The binder covers a patch on the ADF-H domain of zebrafish Twinfilin-2 where a helix lies beside strands, presenting hydrophobic side chains among charged ones.

Target sequence: LVLVVTEELREFLARARNGTGRLIQVLIRDEQLVLGAYREPRHSWDKDYDPVLLPLLDPLEPCYILYRLDSKNAQGYEWLFISWSPDQSPVRQKMLYAATRATVKKEFGGGHVKDEMFGTVEEDICLQGYLRHIT

The binder is a nanobody, numbered sequentially rather than by an antibody scheme.

Starting sequence: ELQLVESGGGLVQAGGSLTVSCAASGDISKILIMGWSRQAPGKERELVAEISRSGVINYADTVKGRFTISRDNAKNTLYLQMNSLKPEDTAMYYCAALDFAGYDFRKHWGQGTQVTVSG

Computed backbone of the complex, before any changes:
């Protein structure tokens, strides 16, 4: 199953990966990738992490999160690519998000992605979860 | 050029209801997300509610279940229905819109409309 990536979303991701935003949420609605939330930084990446990310997690609906760190590589700022897939979400949605993850990474640009995370509960992908992941 | 004009603020008793509106005009085709933020004296501006072009809605935990955001695309107007108001909801309420602006996204703000909850 191949989801449609609209020109609008492609342009959004291309601009956002080079910008100073803190968080981009992408969802699948009606078999299309759509923009959900967009958040600006308020503090350093670690202080923003839980207050910015956790309120966006719906226990019944999966989503993708692109979260900007303050560190840089040759491509610019480094980003985390986080897949939220709560157990109580519909199986069809979980399957669509699993199958579509590579497309979102490709459209955003893999060179901008420092690390990838997956979670079914907040503990998996909260700040402490990320810190455990990288140790 | 995008312009946002809020209306509907006022004084209301605790437990009461109020609807604020935000009329958008100008280059509205580039708007990606619209929403409401509020700022009480001495506090930072905080997000209250937002809705994306695709209809993705988010609420602050402090208003969830009491406030409802909606959009009338024919009138290019954003609404916030506020029920069960509390004194702590007292704030200047600002309409915001996120659109494209070069490499960064630009947030446009209205002038704000004051909501005061007595009680």

All structures and binding effects here are computed, and only experiments could confirm them. Each mutant is built on and compared with the baseline, the best design so far.

## Y103P

What happens when proline replaces a tyrosine in CDR3?

Prediction: Y103P scores above the start and becomes the baseline. The tyrosine only grazes target R15, N18 and G19, and proline grazes R15 alone. Elsewhere, binder L32 reaches target L35, and binder F100 gains a backbone hydrogen bond to target R15. Proline's rigidity may favor a useful loop shape.

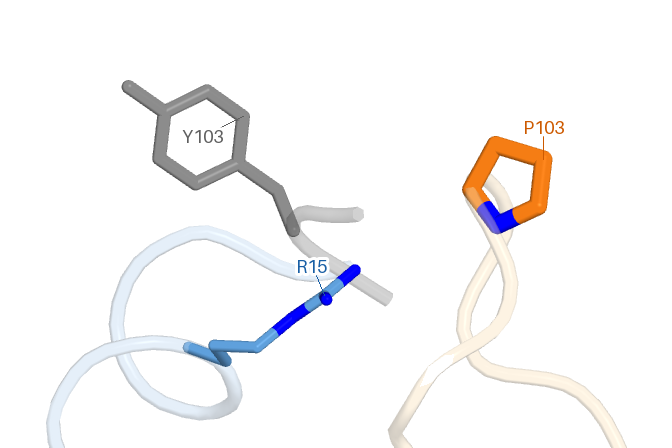
Y103P beside target R15, with the old binder overlaid on the new pose: old side chain gray, new orange, target blue. The close-ups each come from a single predicted structure, whose polar contacts are dashed; the text goes by what most predictions agree on, which may be fewer bonds.

## L32I+R53K

Do conservative swaps in CDR1 and CDR2 matter?

Prediction: With L32I+R53K, predicted affinity falls. Lysine keeps the salt bridge to target E8, but isoleucine loses leucine's contact with that residue, and binder F100 leaves target F12. Shape may matter even where chemistry is conserved, though neither mutation is tested alone.

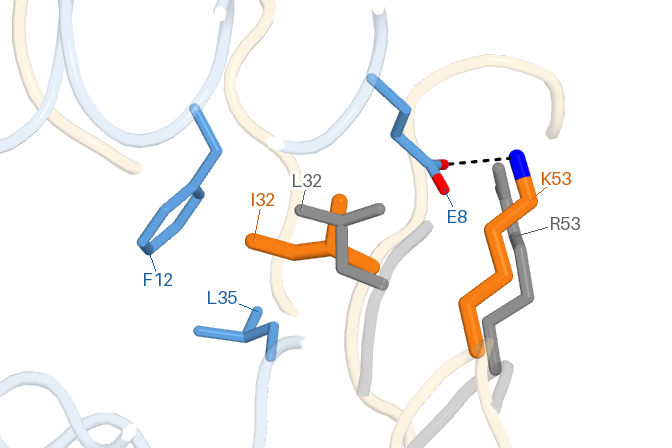
L32I+R53K with target E8, F12 and L35.

## G55W+F100W

How about a tryptophan in both CDR2 and CDR3?

Prediction: G55W+F100W scores below the baseline. Binder W55, like glycine, merely brushes target R29. Binder W100 lies against target E11 and R15, but lacks phenylalanine's F12 contact and backbone hydrogen bond to R15. The larger ring may fit this helix poorly.

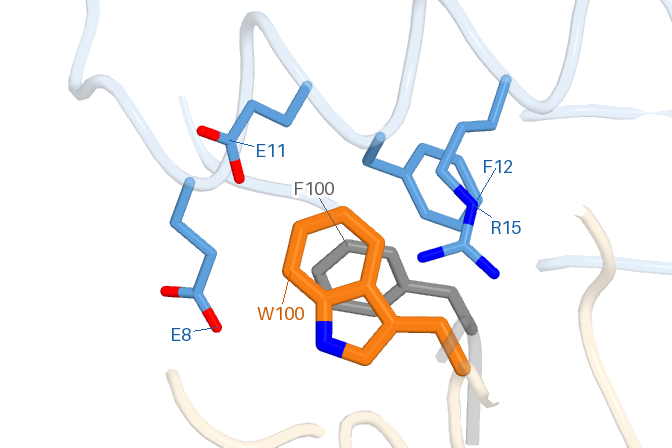
F100W with target E8, E11, F12 and R15.

## A101E+F105M

What if CDR3 gains an acid and trades a ring for a flexible chain?

Prediction: A101E+F105M scores about level, so the baseline stays. Glutamate forms no salt bridge with nearby target R15. Methionine keeps target F12 and Y38 but loses R15 and A16. Backbone hydrogen bonds to R15 also go, perhaps offset by new bonds, including those from binder D104 to target T20.

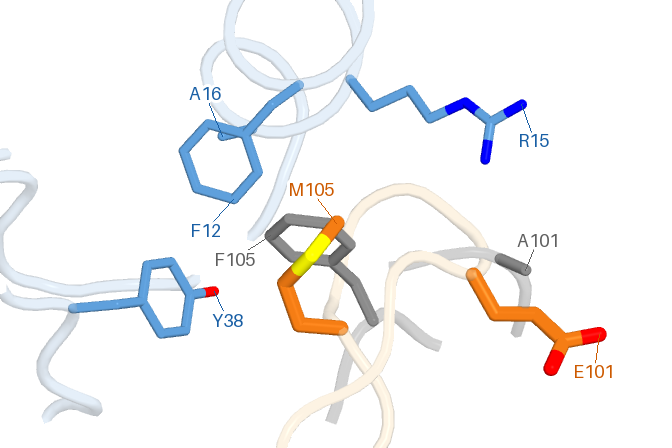
A101E+F105M with target F12, R15, A16 and Y38.

## N58Q

Does a longer amide in CDR2 make a difference?

Prediction: N58Q leaves predicted affinity essentially unchanged and is set aside. Glutamine settles against target L56, which asparagine only skims, while binder G102 loses its backbone hydrogen bond to target R15. Gains and losses may cancel.

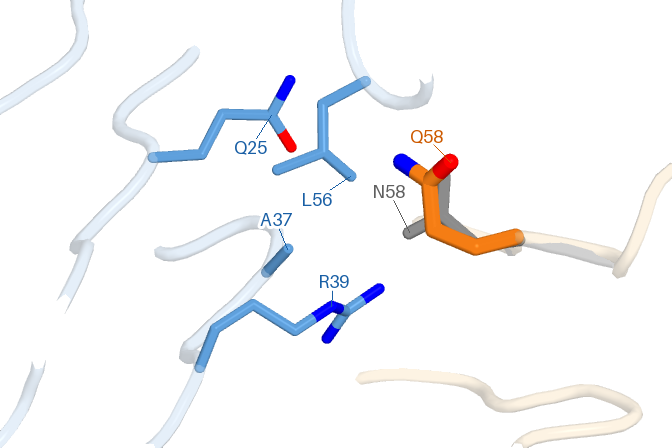
N58Q with target Q25, A37, R39 and L56.

## S54W

What follows when a small CDR2 serine becomes tryptophan?

Prediction: S54W roughly ties with the baseline, which stands. Tryptophan adds target L35 to serine's contact with V34, but binder R53 loses its salt bridge to target E8. The extra hydrophobic contact seems to come at a neighbor's expense.

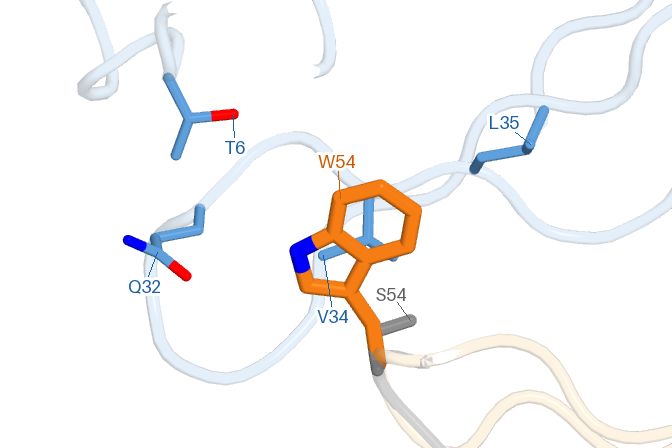
S54W with target T6, Q32, V34 and L35.

## S54G+V56I

And if that serine shrinks while a nearby valine grows?

Prediction: Computed affinity holds steady for S54G+V56I, and neither mutation is kept. Glycine largely lets go of target V34. Isoleucine picks up V34 and R29 while retaining valine's contacts with target L27 and G36, so one position plausibly covers for the other.

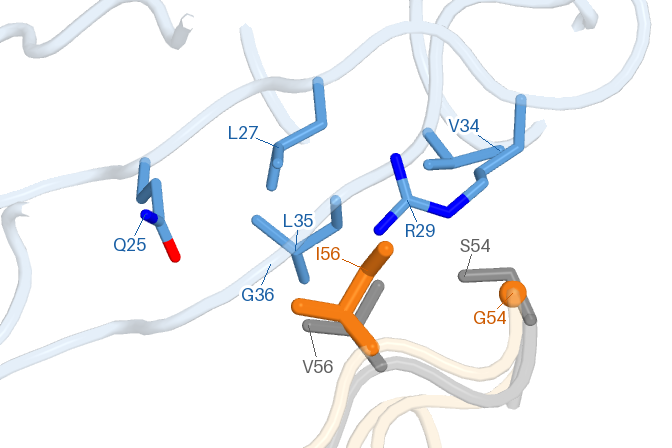
S54G+V56I with target L27, R29, V34 and G36.

## V56W

How does the same valine's site respond to a large ring?

Prediction: Predicted affinity falls with V56W. Tryptophan keeps target L27 and G36 and reaches A37, but binder I33 loses A37, and binder G102 loses its bond to target R15. Bulk over the strands may shift the other loops.

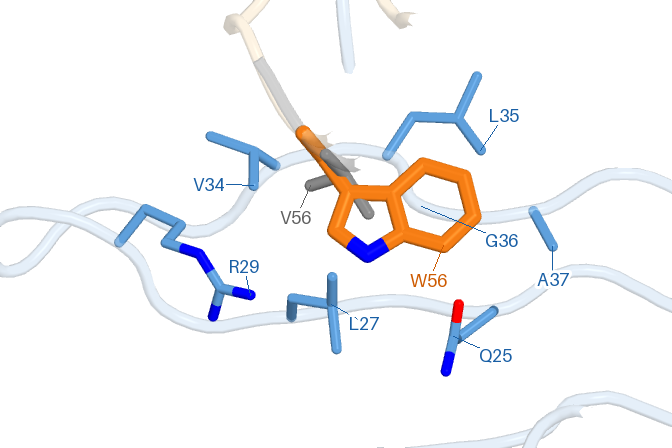
V56W with target L27, G36, A37 and their neighbors.

## I33L+G102W

What does an isomer in CDR1 do alongside a tryptophan in CDR3?

Prediction: I33L+G102W lands below the baseline. Leucine keeps target L35 and exchanges A37 for Y38. Tryptophan rests on target R15, but the backbone hydrogen bonds to it from binder positions 100 and 102 disappear. Glycine may permit the loop shape those bonds need, although the leucine could share the blame.

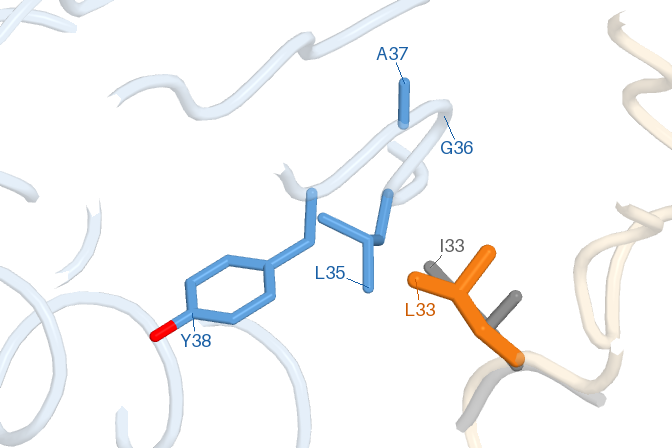
I33L with target L35, G36, A37 and Y38.

## E50V+V56Y

What if CDR2 trades an acid for valine, and a valine for tyrosine?

Prediction: E50V+V56Y scores far below the baseline. Previously, binder E50 forms a salt bridge with target R39, and binder V56 covers target L27 and G36. The mutant cannot be placed reliably, so its contacts are unknown. Lost charge pairing and added bulk are both plausible causes.

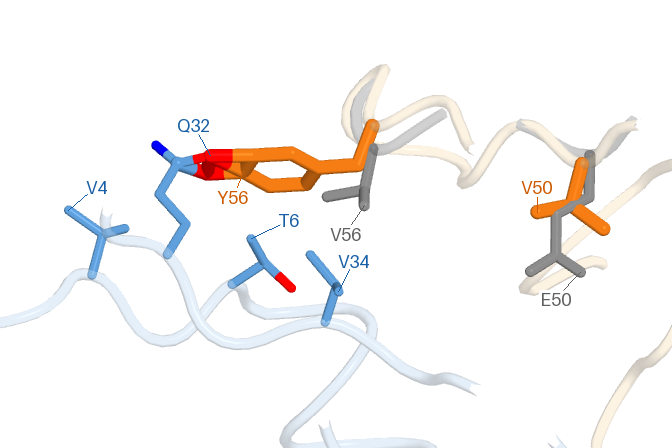
E50V+V56Y with target V4, T6, Q32 and V34, the old binder overlaid on the new pose.

## K30Y+R53N

What comes of neutralizing two positive charges on the binder?

Prediction: Modelled affinity falls for K30Y+R53N. Binder position 30 makes no lasting contact as either residue. At position 53, the short, neutral asparagine gives up arginine's packing and salt bridge with target E8, making it the likelier cause.

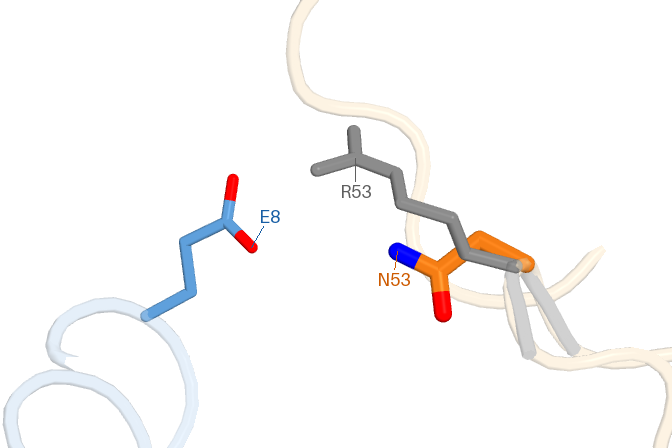
R53N with target E8.

## E50A

What if the CDR2 glutamate alone is trimmed to alanine?

Prediction: With E50A, predicted affinity falls steeply. Alanine cannot pair with target R39, and again no dependable binding arrangement emerges. This single mutation suggests that the salt bridge anchors the nanobody, and that losing it could suffice to explain E50V+V56Y.

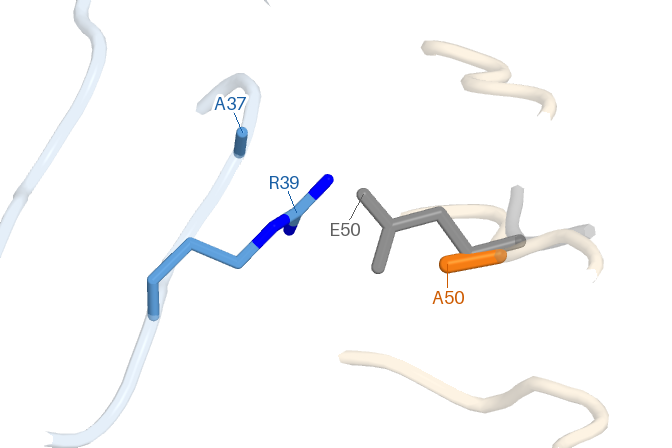
E50A with target A37 and R39.

## I33S+F100Y

How do hydroxyl groups fare at two hydrophobic positions?

Prediction: I33S+F100Y comes in far below the baseline. Serine loses isoleucine's hold on target L35 and A37. Tyrosine drops target E11 but preserves the F12 contact and the backbone bond to R15. Lost hydrophobic packing at binder position 33 looks the stronger explanation, though it is not isolated.

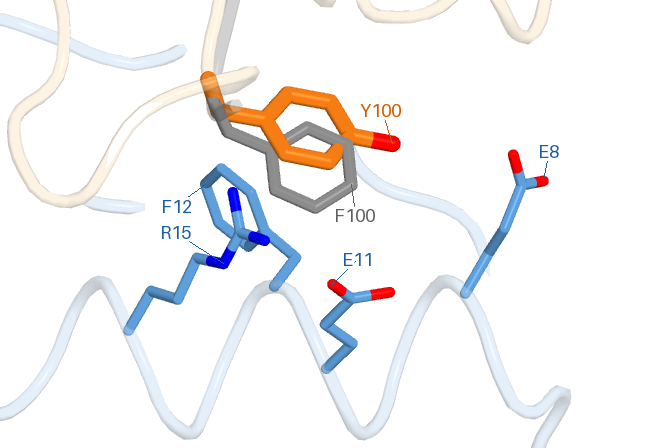
F100Y with target E8, E11, F12 and R15.

## S54A+F105L

What about alanine for the CDR2 serine, with leucine for a CDR3 ring?

Prediction: Predicted affinity rises, and S54A+F105L becomes the baseline. Alanine still meets target V34, and leucine touches target F12, R15, A16 and Y38 just as phenylalanine does. Binder R45 gains a backbone hydrogen bond to target R42, while binder R53 packs less against target E8. These contacts do not clearly explain the gain.

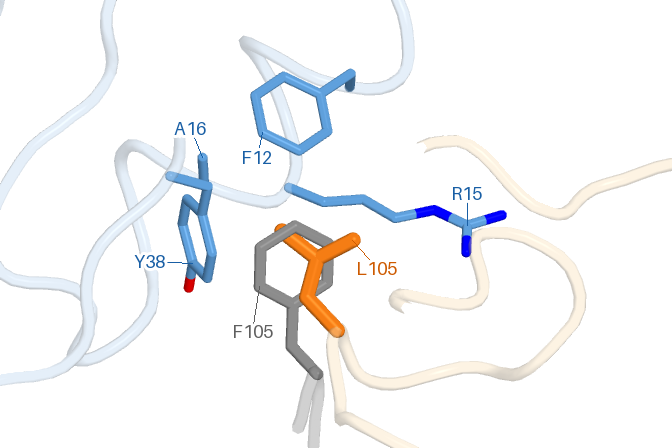
F105L with target F12, R15, A16 and Y38.

## L98Y+F100I

What if CDR3 gains a ring at one position and loses one at another?

Prediction: L98Y+F100I scores slightly above the baseline and replaces it. Tyrosine retains target Y38 and adds a hydrogen bond to target E40. Isoleucine preserves phenylalanine's contacts with target E11, F12 and R15, so a ring seems unnecessary there. Binder I33 also trades target A37 for F12 and Y38.

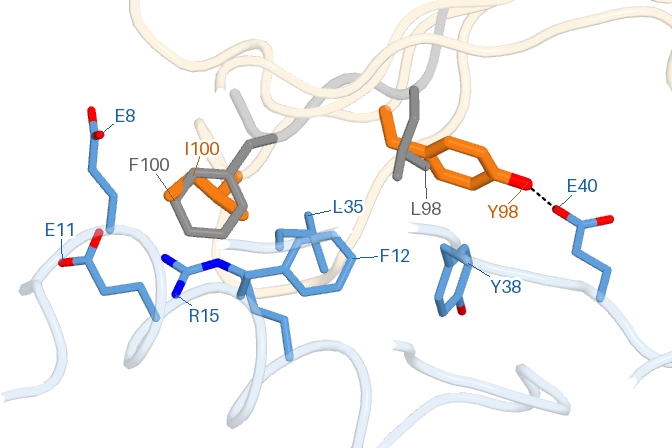
L98Y+F100I with target E11, F12, R15, Y38 and E40.

## Y98L

What happens if position 98 alone returns to leucine?

Prediction: Y98L scores about even with the baseline, so tyrosine stays. The hydrogen bond to target E40 vanishes, while contact with target Y38 persists. That bond apparently adds little, hinting that F100I contributes to the preceding gain, though the margin is too small for certainty.

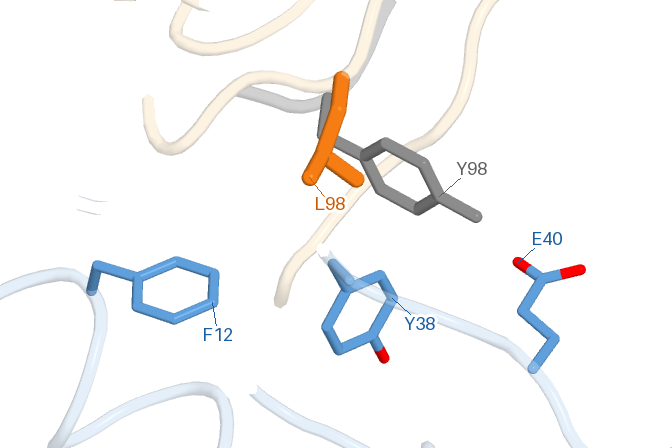
Y98L with target F12, Y38 and E40.

## What the target wants

The best design carries S54A+L98Y+F100I+Y103P+F105L, and its predicted affinity is far above the start's.

Final sequence: ELQLVESGGGLVQAGGSLTVSCAASGDISKILIMGWSRQAPGKERELVAEISRAGVINYADTVKGRFTISRDNAKNTLYLQMNSLKPEDTAMYYCAAYDIAGPDLRKHWGQGTQVTVSG

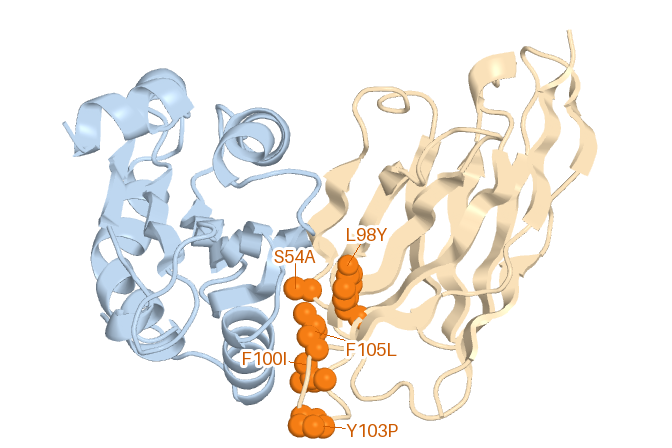
The final complex, with the target pale blue, the binder pale orange and side chains that differ from the start as orange spheres.

The predictions favor hydrophobic contact supported by complementary charges: above all, glutamate at binder position 50 facing target R39, and probably arginine at 53 facing target E8.

Over the target's strands, they favor isoleucine at binder position 33 against target L35, and valine or isoleucine at 56 against target L27 and G36. Along the helix, medium aliphatic side chains at binder positions 32, 100 and 105 suit target F12 and its surroundings. Binder P103, and probably G102, appear to support backbone hydrogen bonds to target R15. Binder positions 54, 58 and 98 are more tolerant.

The predictions argue against removing the acid at binder position 50 or placing a large ring at 56. Paired mutations also caution against a small polar residue at 33 and tryptophan at 100 or 102. An added contact is best judged alongside whatever the rest of the interface loses.